Biochemist: The target is a protein known as Predicted ORF, possibly just one domain of it: MNLHPSITEAVIANITNAVNSGDTADLFDSYCEHYKDAHGIKARWVYGNTYTAEQWVSMFSSLAYDVDASIAADEARDAAFRERIASLGLTEWAERNGIRNEYDLMEYNDRQAWEDREAA

The starting nanobody, numbered sequentially along its chain, is: QVQLVESGGGLVQSGDSLRLSCTASGRIIRRSTMGWYRQAPGKRRELVADIKFDVLTEYADSVKGRFTISRDNTKDTVYLQMNSLKPEDTAVYYCNARIPFLGLDYWGKGTQVTVSS

The predicted pose of the binder on its target:
């Protein structure tokens, strides 16, 4: 399998040093958390296993592709949101209120509803 | 592509305070080592401060006690609070995000900070 371009010799050295020193907790935690970021669930199956440096490199390489795809998906959703906001003539309003995506809008609306109930 | 955007730079007088902000797309700030670097004319880019996602911070000796890095993951923003500014703090300040085991490394375009005497 071809390594993800971001898995440079420096990255391989960092992983290899962690394995060789036996200081692998950061590898497990990092893989599990970034897998959750990309896939929505933690990669709990990795705990309790022993992996070689080469296996870790392959695992992080595959995860780097998944993280790229997740980032690209988020950016595509934000771009679509901005296009929708612009079609409604709300671009300046969204910028003033820090609303960059649908999650920001939901947070804004939730805060407004809470404030309205408190004022009532 | 992930974008890092700095803001808050400007012209201030010696002794003033200034707060820089860096926002990012892709939700990467909460999982990254975030850093502020600066480059004065004719000098190499140097680390000013960094913060790991577990709130461990590191500062250049020249800014310890004056600058504070922090982040707000809910706003995808990292801050650099700069107090007691000196003319030697004049530089372009850059935001950086890295995740070492994934080899991810992103840079902003920079914001100018100018401190007059």
């Amino acid at each position: 399998m071809n390594l993800h371009p971001s898995i440079t010799e420096a990255v391989i050295a960092n992983i290899t040093n962690a394995v060789n020193s036996g200081d692998t907790a950061d590898l497990f935690d990092s893989y599990c958390e970034h897998y959750k970021d990309a896939h929505g669930i933690k990669a709990r199956w990795v705990y309790g296993n022993t992996y070689t440096a080469e296996q870790w490199v392959s695992m992080f390489s595959s995860l780097a592709y998944d993280v790229d795809a997740s980032i690209a998906a988020d950016e595509a959703r934000d771009a679509a949101f901005r296009e929708r906001i612009a079609s409604l003539g709300l671009t300046e309003w969204a910028e003033r209120n820090g609303i960059r995506n649908e999650y920001d809008l939901m947070e804004y609306n939730d805060r407004q509803a809470w404030e309205d109930r408190e004022a009532a | 592509q992930v974008q890092l955007v700095e803001s808050g730079g400007g012209l201030v007088q010696s002794g003033d305070s200034l707060r820089l902000s860096c926002t990012a797309s892709g939700r990467i700030i909460r999982r990254s080592t975030m850093g502020w670097y600066r480059q004065a004319p004719g000098k190499r880019r140097e680390l000013v401060a960094d913060i790991k996602f577990d709130v461990l911070t590191e500062y250049a000796d020249s800014v310890k006690g004056r600058f504070t890095i922090s982040r707000d993951n809910t706003k995808d923003t990292v801050y650099l609070q700069m107090n007691s500014l000196k003319p030697e703090d004049t530089a372009v300040y850059y935001c950086n995000a890295r995740i070492p085991f994934l080899g991810l490394d992103y840079w902003g375009k920079g914001t100018q900070v100018t401190v007059s005497s």

Structural biologist: Every structure and binding outcome here is computed, with no measurement behind it.

Biochemist: The first round is I99R+L104R. In the binder's CDR3, Ile99 rests against target His34, and Leu104 grazes target Ser6, Val67 and Asp68. Does this weaken the interaction?

Structural biologist: Yes, the predicted interaction weakens greatly. No reliable pose emerges, so I can only infer that long, charged side chains fit this part of the loop poorly.

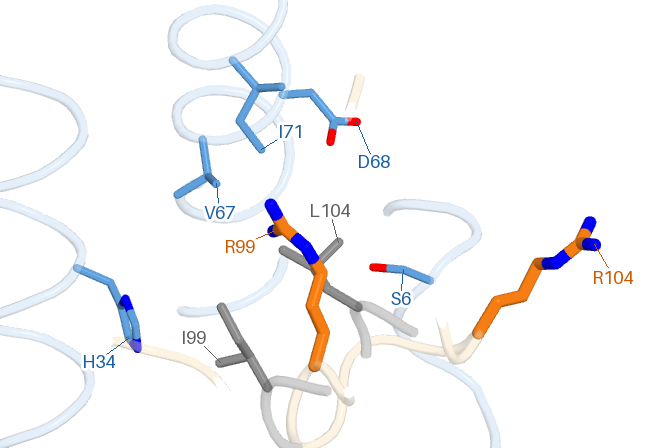
I99R+L104R on the parent's pose near target His34 and Val67, with old side chains gray, new ones orange and target residues blue. Dashes in these pictures mark polar contacts in a single prediction; a bond that most other predictions lack is treated as absent in the text.

Biochemist: Give a verdict on L102I+L104I. Leu102 contacts target His34, Phe60, Leu63 and Ala64, and its backbone hydrogen-bonds to Ser6.

Structural biologist: Looser, by prediction, and the binder cannot be placed with confidence. Isoleucine is just as greasy but branches closer to the backbone, so shape may matter.

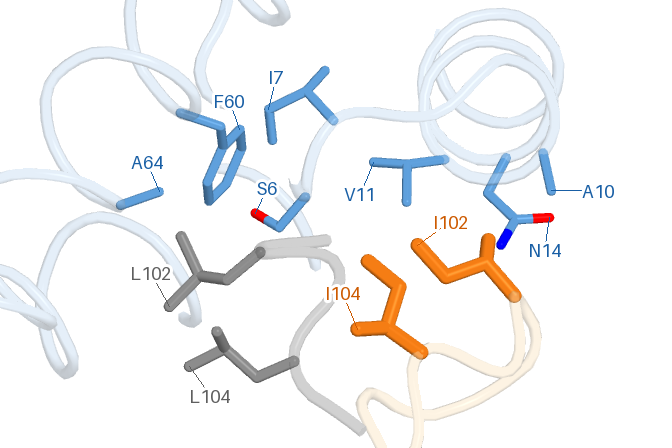
L102I+L104I on the parent's pose, near target Ser6, Phe60 and Ala64.

Biochemist: In CDR1, Gly26 brushes target Ile71 and Asp74, and Arg31 forms a salt bridge with target Asp37. How does G26I+R31Y compare with the parent sequence?

Structural biologist: It is predicted to bind far worse, with no dependable pose. Losing a positive charge beside an acidic surface is one plausible cost.

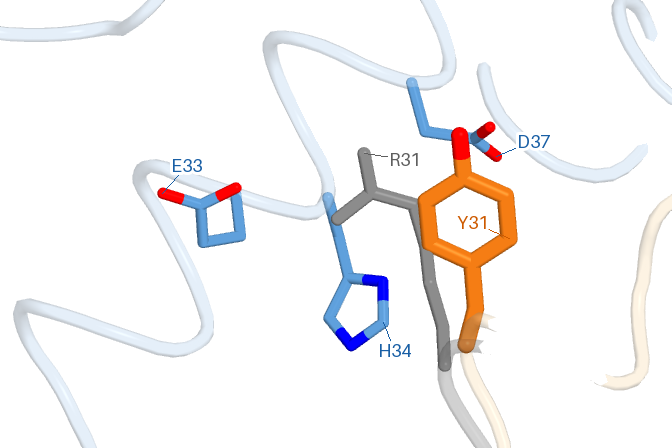
R31Y on the parent's pose, near target Glu33, His34 and Asp37.

Biochemist: I28D+R31Y changes that arginine along with Ile28, which leans on target Ile71. Good idea or bad?

Structural biologist: Bad; predicted binding drops sharply, and the placement is uncertain. Aspartate trades a hydrophobic contact for a negative charge, probably unwelcome near so many target carboxylates.

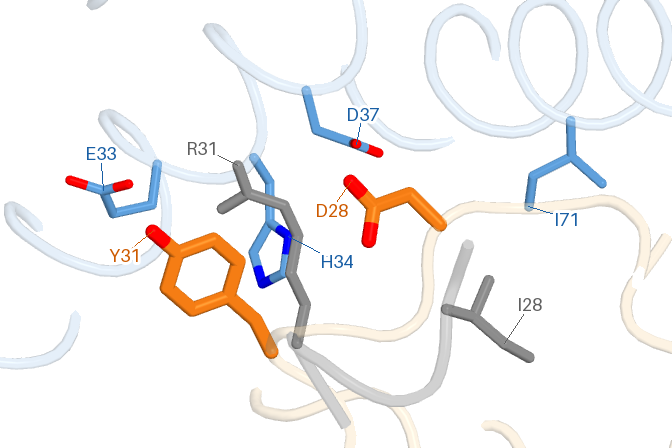
I28D+R31Y on the parent's pose, near target Asp37 and Ile71.

Biochemist: Choose a label for L102I+Y106F. Leu102 sits against the target's Phe60 patch, while Tyr106 just reaches target Ile71.

Structural biologist: Strongly detrimental in the prediction, with no trustworthy pose. A second loss involving Ile102 casts suspicion on it, though it never appears alone.

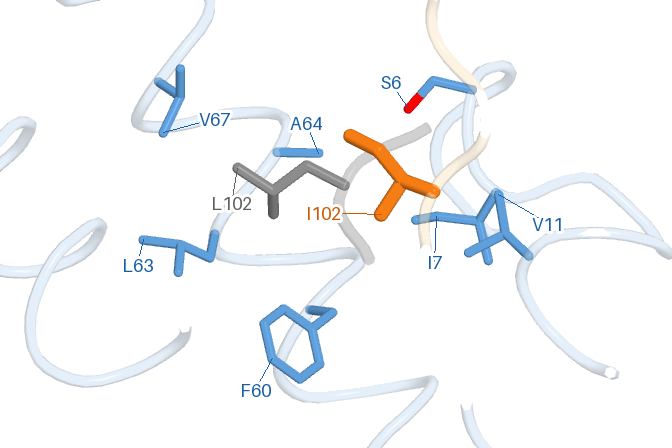
L102I on the parent's pose, near target Phe60, Leu63 and Ala64.

Biochemist: Neither Ile29 in CDR1 nor Arg98 in CDR3 makes steady contact with the target. Does I29V+R98Y weaken the interaction?

Structural biologist: No, the predicted interaction tightens greatly, and this becomes the parent sequence. Val29 makes no steady contact and Tyr98 only grazes target Val11, so the contacts don't explain the gain. Better support for the loops is one possibility.

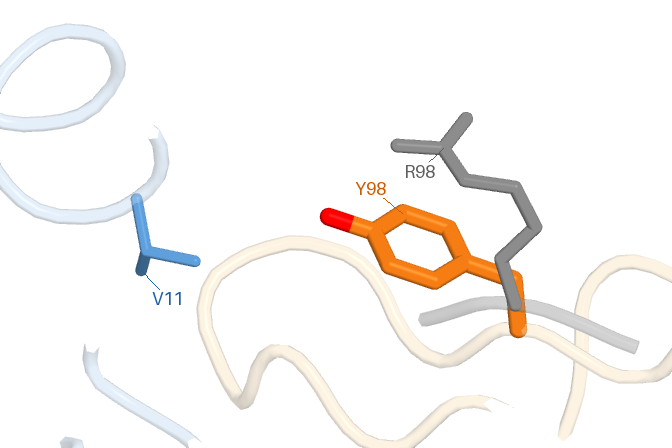
R98Y with target Val11.

Biochemist: Your verdict on I99R+F101L? Ile99 meets target His34, and Phe101 nestles among target Asn14, Ile15, Asp26, Leu27, Ser30 and Phe60.

Structural biologist: Looser, in the model. The binder docks differently, with Arg99 on target Ile71 and Leu101 on target Pro5 and Tyr65. The aromatic ring may help anchor the original pose.

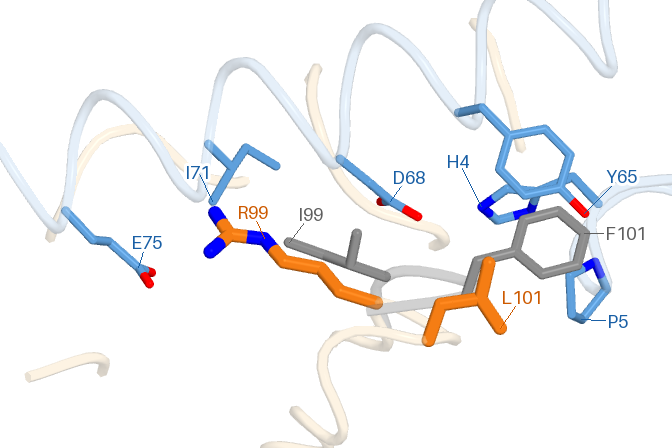
I99R+F101L near target Pro5, Tyr65 and Ile71, with the old binder laid onto the new pose.

Biochemist: Gly26 now skims target Ile71, Asp74 and Glu75, and Arg30 skims target Asp37 and Asp74. How does G26F+R30V compare?

Structural biologist: Predicted binding is much worse. The pose shifts, leaving Phe26 grazing target Asp37 and Val30 without a steady partner. Arg31 gains a salt bridge to target Asp26, but binder Gln1 and Ser25 lose their hydrogen bonds to target Glu75. Perhaps the ring lacks room.

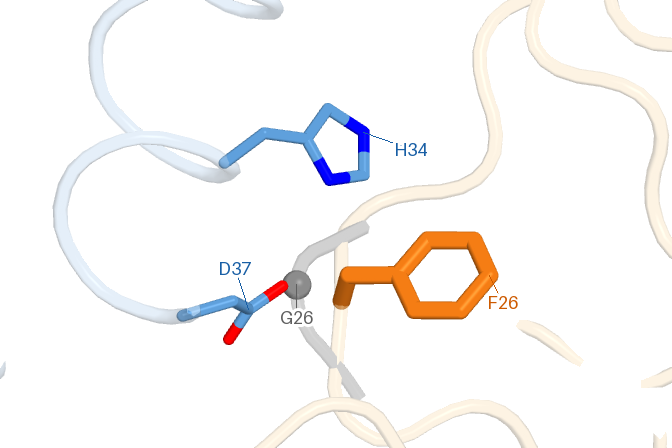
G26F near target His34 and Asp37, with the old binder laid onto the new pose.

Biochemist: Is L102R+L104R a good idea? Leu102 occupies the target's Phe60 patch, and Leu104 now lies against target Val67.

Structural biologist: No, expected affinity drops. In a different pose, Arg102 pairs with target Glu75 and Arg104 finds no steady contact. A salt bridge apparently cannot replace the hydrophobic fit.

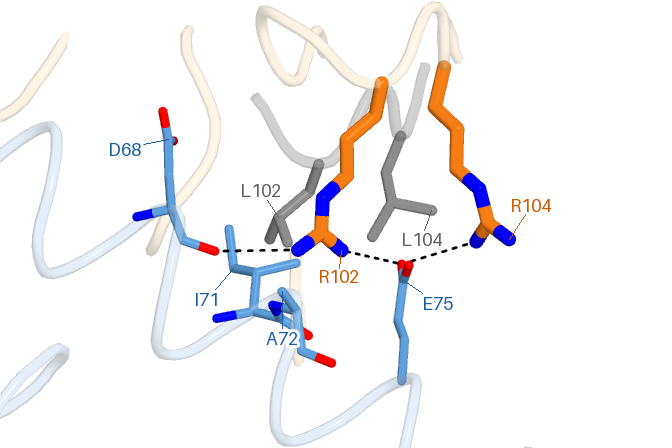
L102R+L104R near target Ile71 and Glu75, with the old binder laid onto the new pose.

Biochemist: Which label suits F101Y+G103V? Phe101 sits by target Ile15, Leu27 and Phe60, and Gly103 lightly touches target Ser6 and Val11.

Structural biologist: Severely detrimental, as modelled. Tyr101 ends up on target Asp68, Val103 has no steady contact, and binder Phe53 leaves target Glu33. Either the hydroxyl or the bulk replacing glycine could unseat the loop.

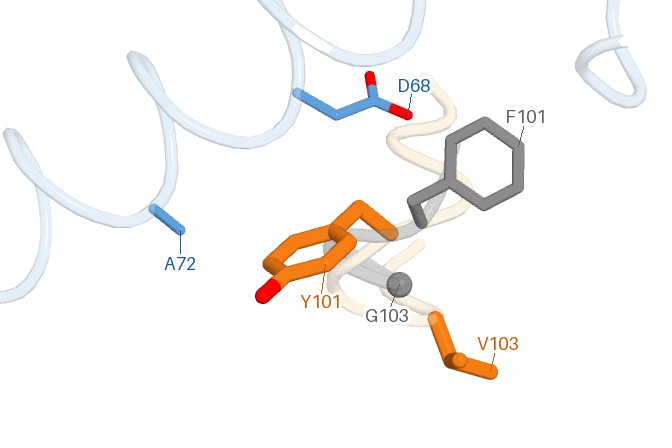
F101Y+G103V near target Asp68 and Ala72, with the old binder laid onto the new pose.

Biochemist: Arg31 now bridges target Asp37 and Asp74, hydrogen-bonds to Ser70 and contacts Ile71, while Gly26 skims the same helix as Ile71. Does G26Y+R31M weaken binding?

Structural biologist: Yes, predicted binding weakens a great deal. Tyr26 settles against target Ile71, Asp74 and Glu75, but Met31 keeps only packing with Asp37, and binder Val2 and Ser25 lose hydrogen bonds to Glu75. The added packing seems not to repay the lost polar bonds.

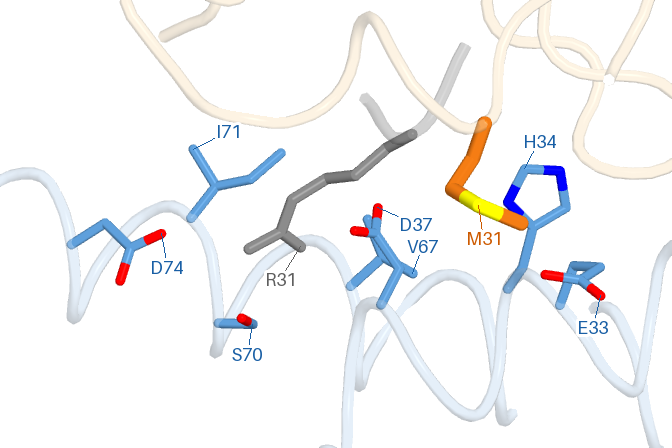
R31M near target Asp37, Ser70 and Asp74.

Biochemist: Tighter, looser or the same for R27E+F53Y? Arg27 lies on target Asp74 and pairs with Asp78. Phe53, in CDR2, lies on target Glu33 and His34.

Structural biologist: Far looser by prediction, with no convincing pose. Glu27 would face acidic residues, so repulsion is a likely contributor.

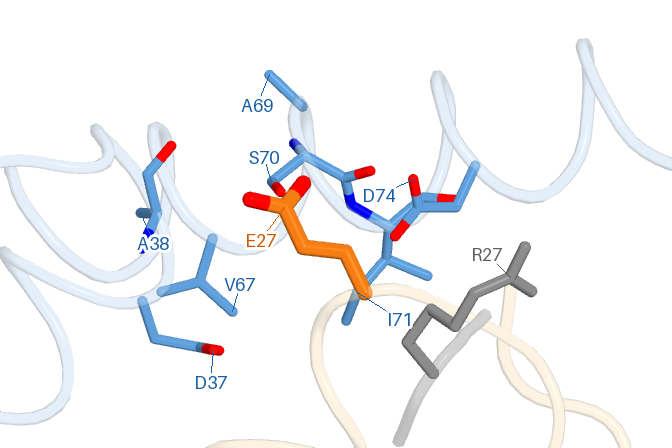
R27E on the parent's pose, near target Ile71 and Asp74.

Biochemist: V29I+L104R restores isoleucine at a position with no steady contact, and replaces the leucine on target Val67. How does it compare?

Structural biologist: It is computed to bind far worse, and its placement is unreliable. Every variant with Arg104 has lost ground, although the reversal at 29 could also contribute.

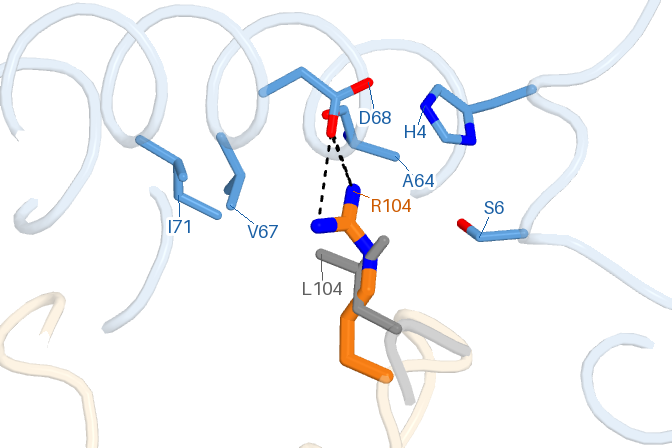
L104R near target Ser6, Val67 and Asp68.

Biochemist: Good idea or bad: R27K+F53R? Arg27 pairs with target Asp78, and Phe53 contacts target Glu33 and His34.

Structural biologist: Good; predicted affinity rises, giving a new parent sequence. Arg53 forms salt bridges with target Glu33 and Asp37. Lys27 pairs with target Asp74, though close to the like charge of target Arg77. Leu104 gains target Ser6, while binder Lys75 loses its bridge to target Glu107. Charge matching at 53 is an attractive explanation, but neither substitution is isolated.

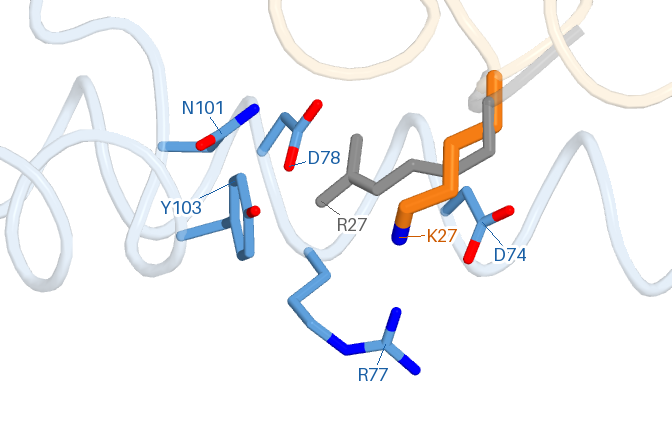
R27K near target Asp74, Arg77 and Asp78.

Biochemist: A label for L102I+L104G? Leu102 now contacts target Val67 as well as the Phe60 patch, and Leu104 covers target Ser6 and Val67.

Structural biologist: Heavily detrimental, the prediction says. Ile102 keeps the backbone hydrogen bond and most neighbours but loses target Leu63, and Gly104 holds on to nothing. Thinner hydrophobic packing is the probable cost.

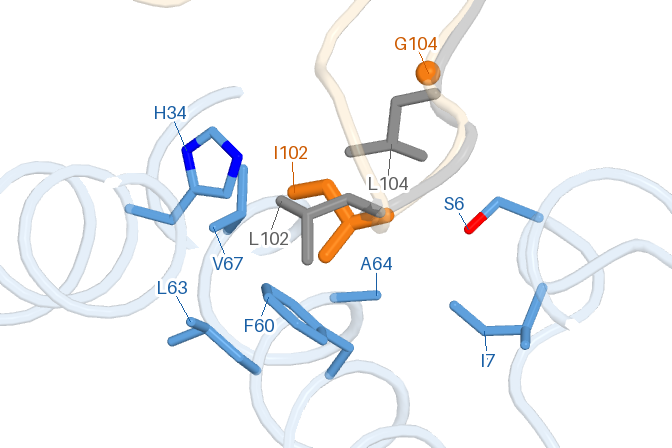
L102I+L104G near target Ser6, Leu63 and Val67.

Biochemist: Does G26E+G103T weaken the interaction? Gly26 lies near target Asp74 and Glu75, and Gly103 near target Ser6 and Val11.

Structural biologist: Yes, drastically in the model, which settles on no clear pose. Both sites may need glycine's small size or flexibility, and glutamate could add repulsion.

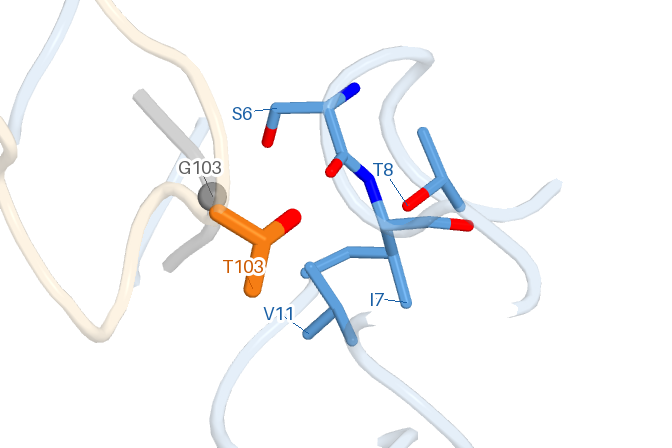
G103T on the parent's pose, near target Ser6 and Val11.

Biochemist: Your verdict on F101H+G103S, changing that same Gly103 and the ring against target Leu27 and Phe60?

Structural biologist: Much looser, as predicted, without a credible pose. Both replacements are more polar, which probably suits this largely hydrophobic site poorly.

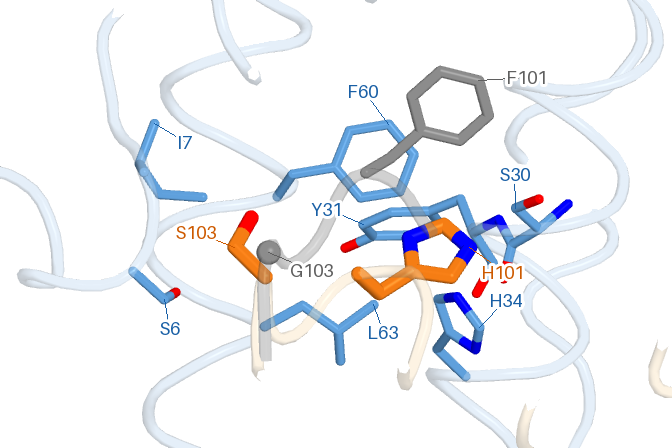
F101H+G103S on the parent's pose, near target Ser6, Ser30 and Phe60.

Biochemist: How does I99T+F101L compare? Ile99 still touches target His34, and Phe101 holds its usual site.

Structural biologist: It is expected to bind far worse, with the docking unresolved. Both side chains shrink, so the loop may no longer fill the site.

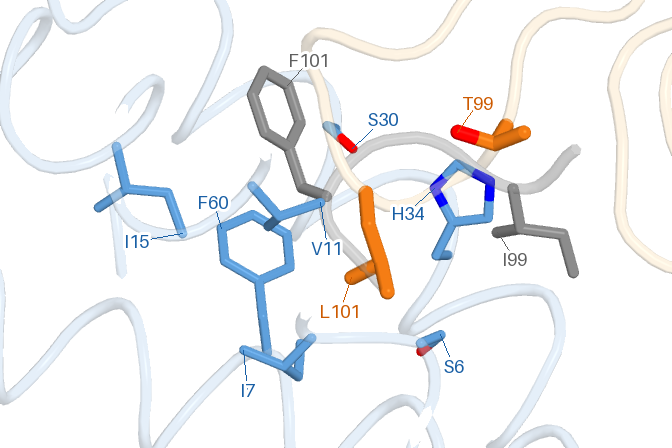
I99T+F101L on the parent's pose, near target Ile15, His34 and Phe60.

Biochemist: And K27R+I28L, good or bad? Lys27 pairs with target Asp74 near Arg77, and Ile28 rests on target Ile71.

Structural biologist: Good; modelled affinity rises, and the pair is kept. Arg27 regains target Asp78, Leu28 only brushes Ile71, and binder Arg31 trades packing on target Asp37 for Ser70. Relief of the repulsion with Arg77 may help, though Leu28 could matter too.

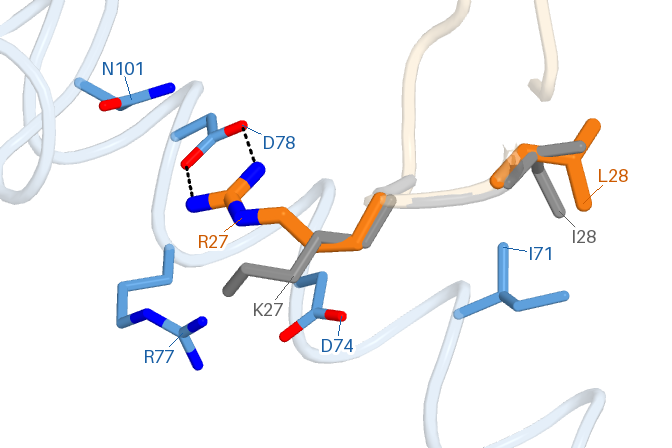
K27R+I28L near target Ile71, Asp74, Arg77 and Asp78.

Biochemist: Which design is best overall?

Structural biologist: That one, carrying I28L+I29V+F53R+R98Y relative to the start. It is predicted to bind far better, with a confidently modelled interface: QVQLVESGGGLVQSGDSLRLSCTASGRLVRRSTMGWYRQAPGKRRELVADIKRDVLTEYADSVKGRFTISRDNTKDTVYLQMNSLKPEDTAVYYCNAYIPFLGLDYWGKGTQVTVSS

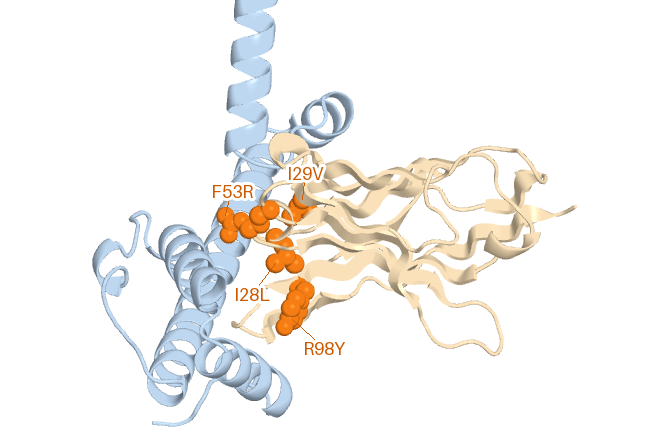
The final complex, with the target pale blue, the binder pale orange and side chains differing from the start as orange spheres.

Biochemist: So what does this target want from a binder?

Structural biologist: The predictions favor a hydrophobic CDR3 flanked by positive charges. Phe101 fits against target Ile15, Leu27 and Phe60, Leu102 against Phe60, Leu63 and Ala64, Leu104 against Val67, and Ile99 against His34. Arginines suit the acidic surroundings: binder position 27 pairs with target Asp78, 31 with Asp74, and 53 with Glu33 and Asp37. In the framework, Gln1, Val2 and Ser25 hydrogen-bond to target Glu75, and Asp76 pairs with target Arg100. Val29 and Tyr98 are worth keeping together, despite little direct contact.

The predictions disfavor acidic residues in CDR1, losing Arg31, replacing Gly26 or Gly103, and charging, shrinking or reshaping the hydrophobic residues at CDR3's tip. Because the substitutions all come in pairs, each single-position preference remains an inference.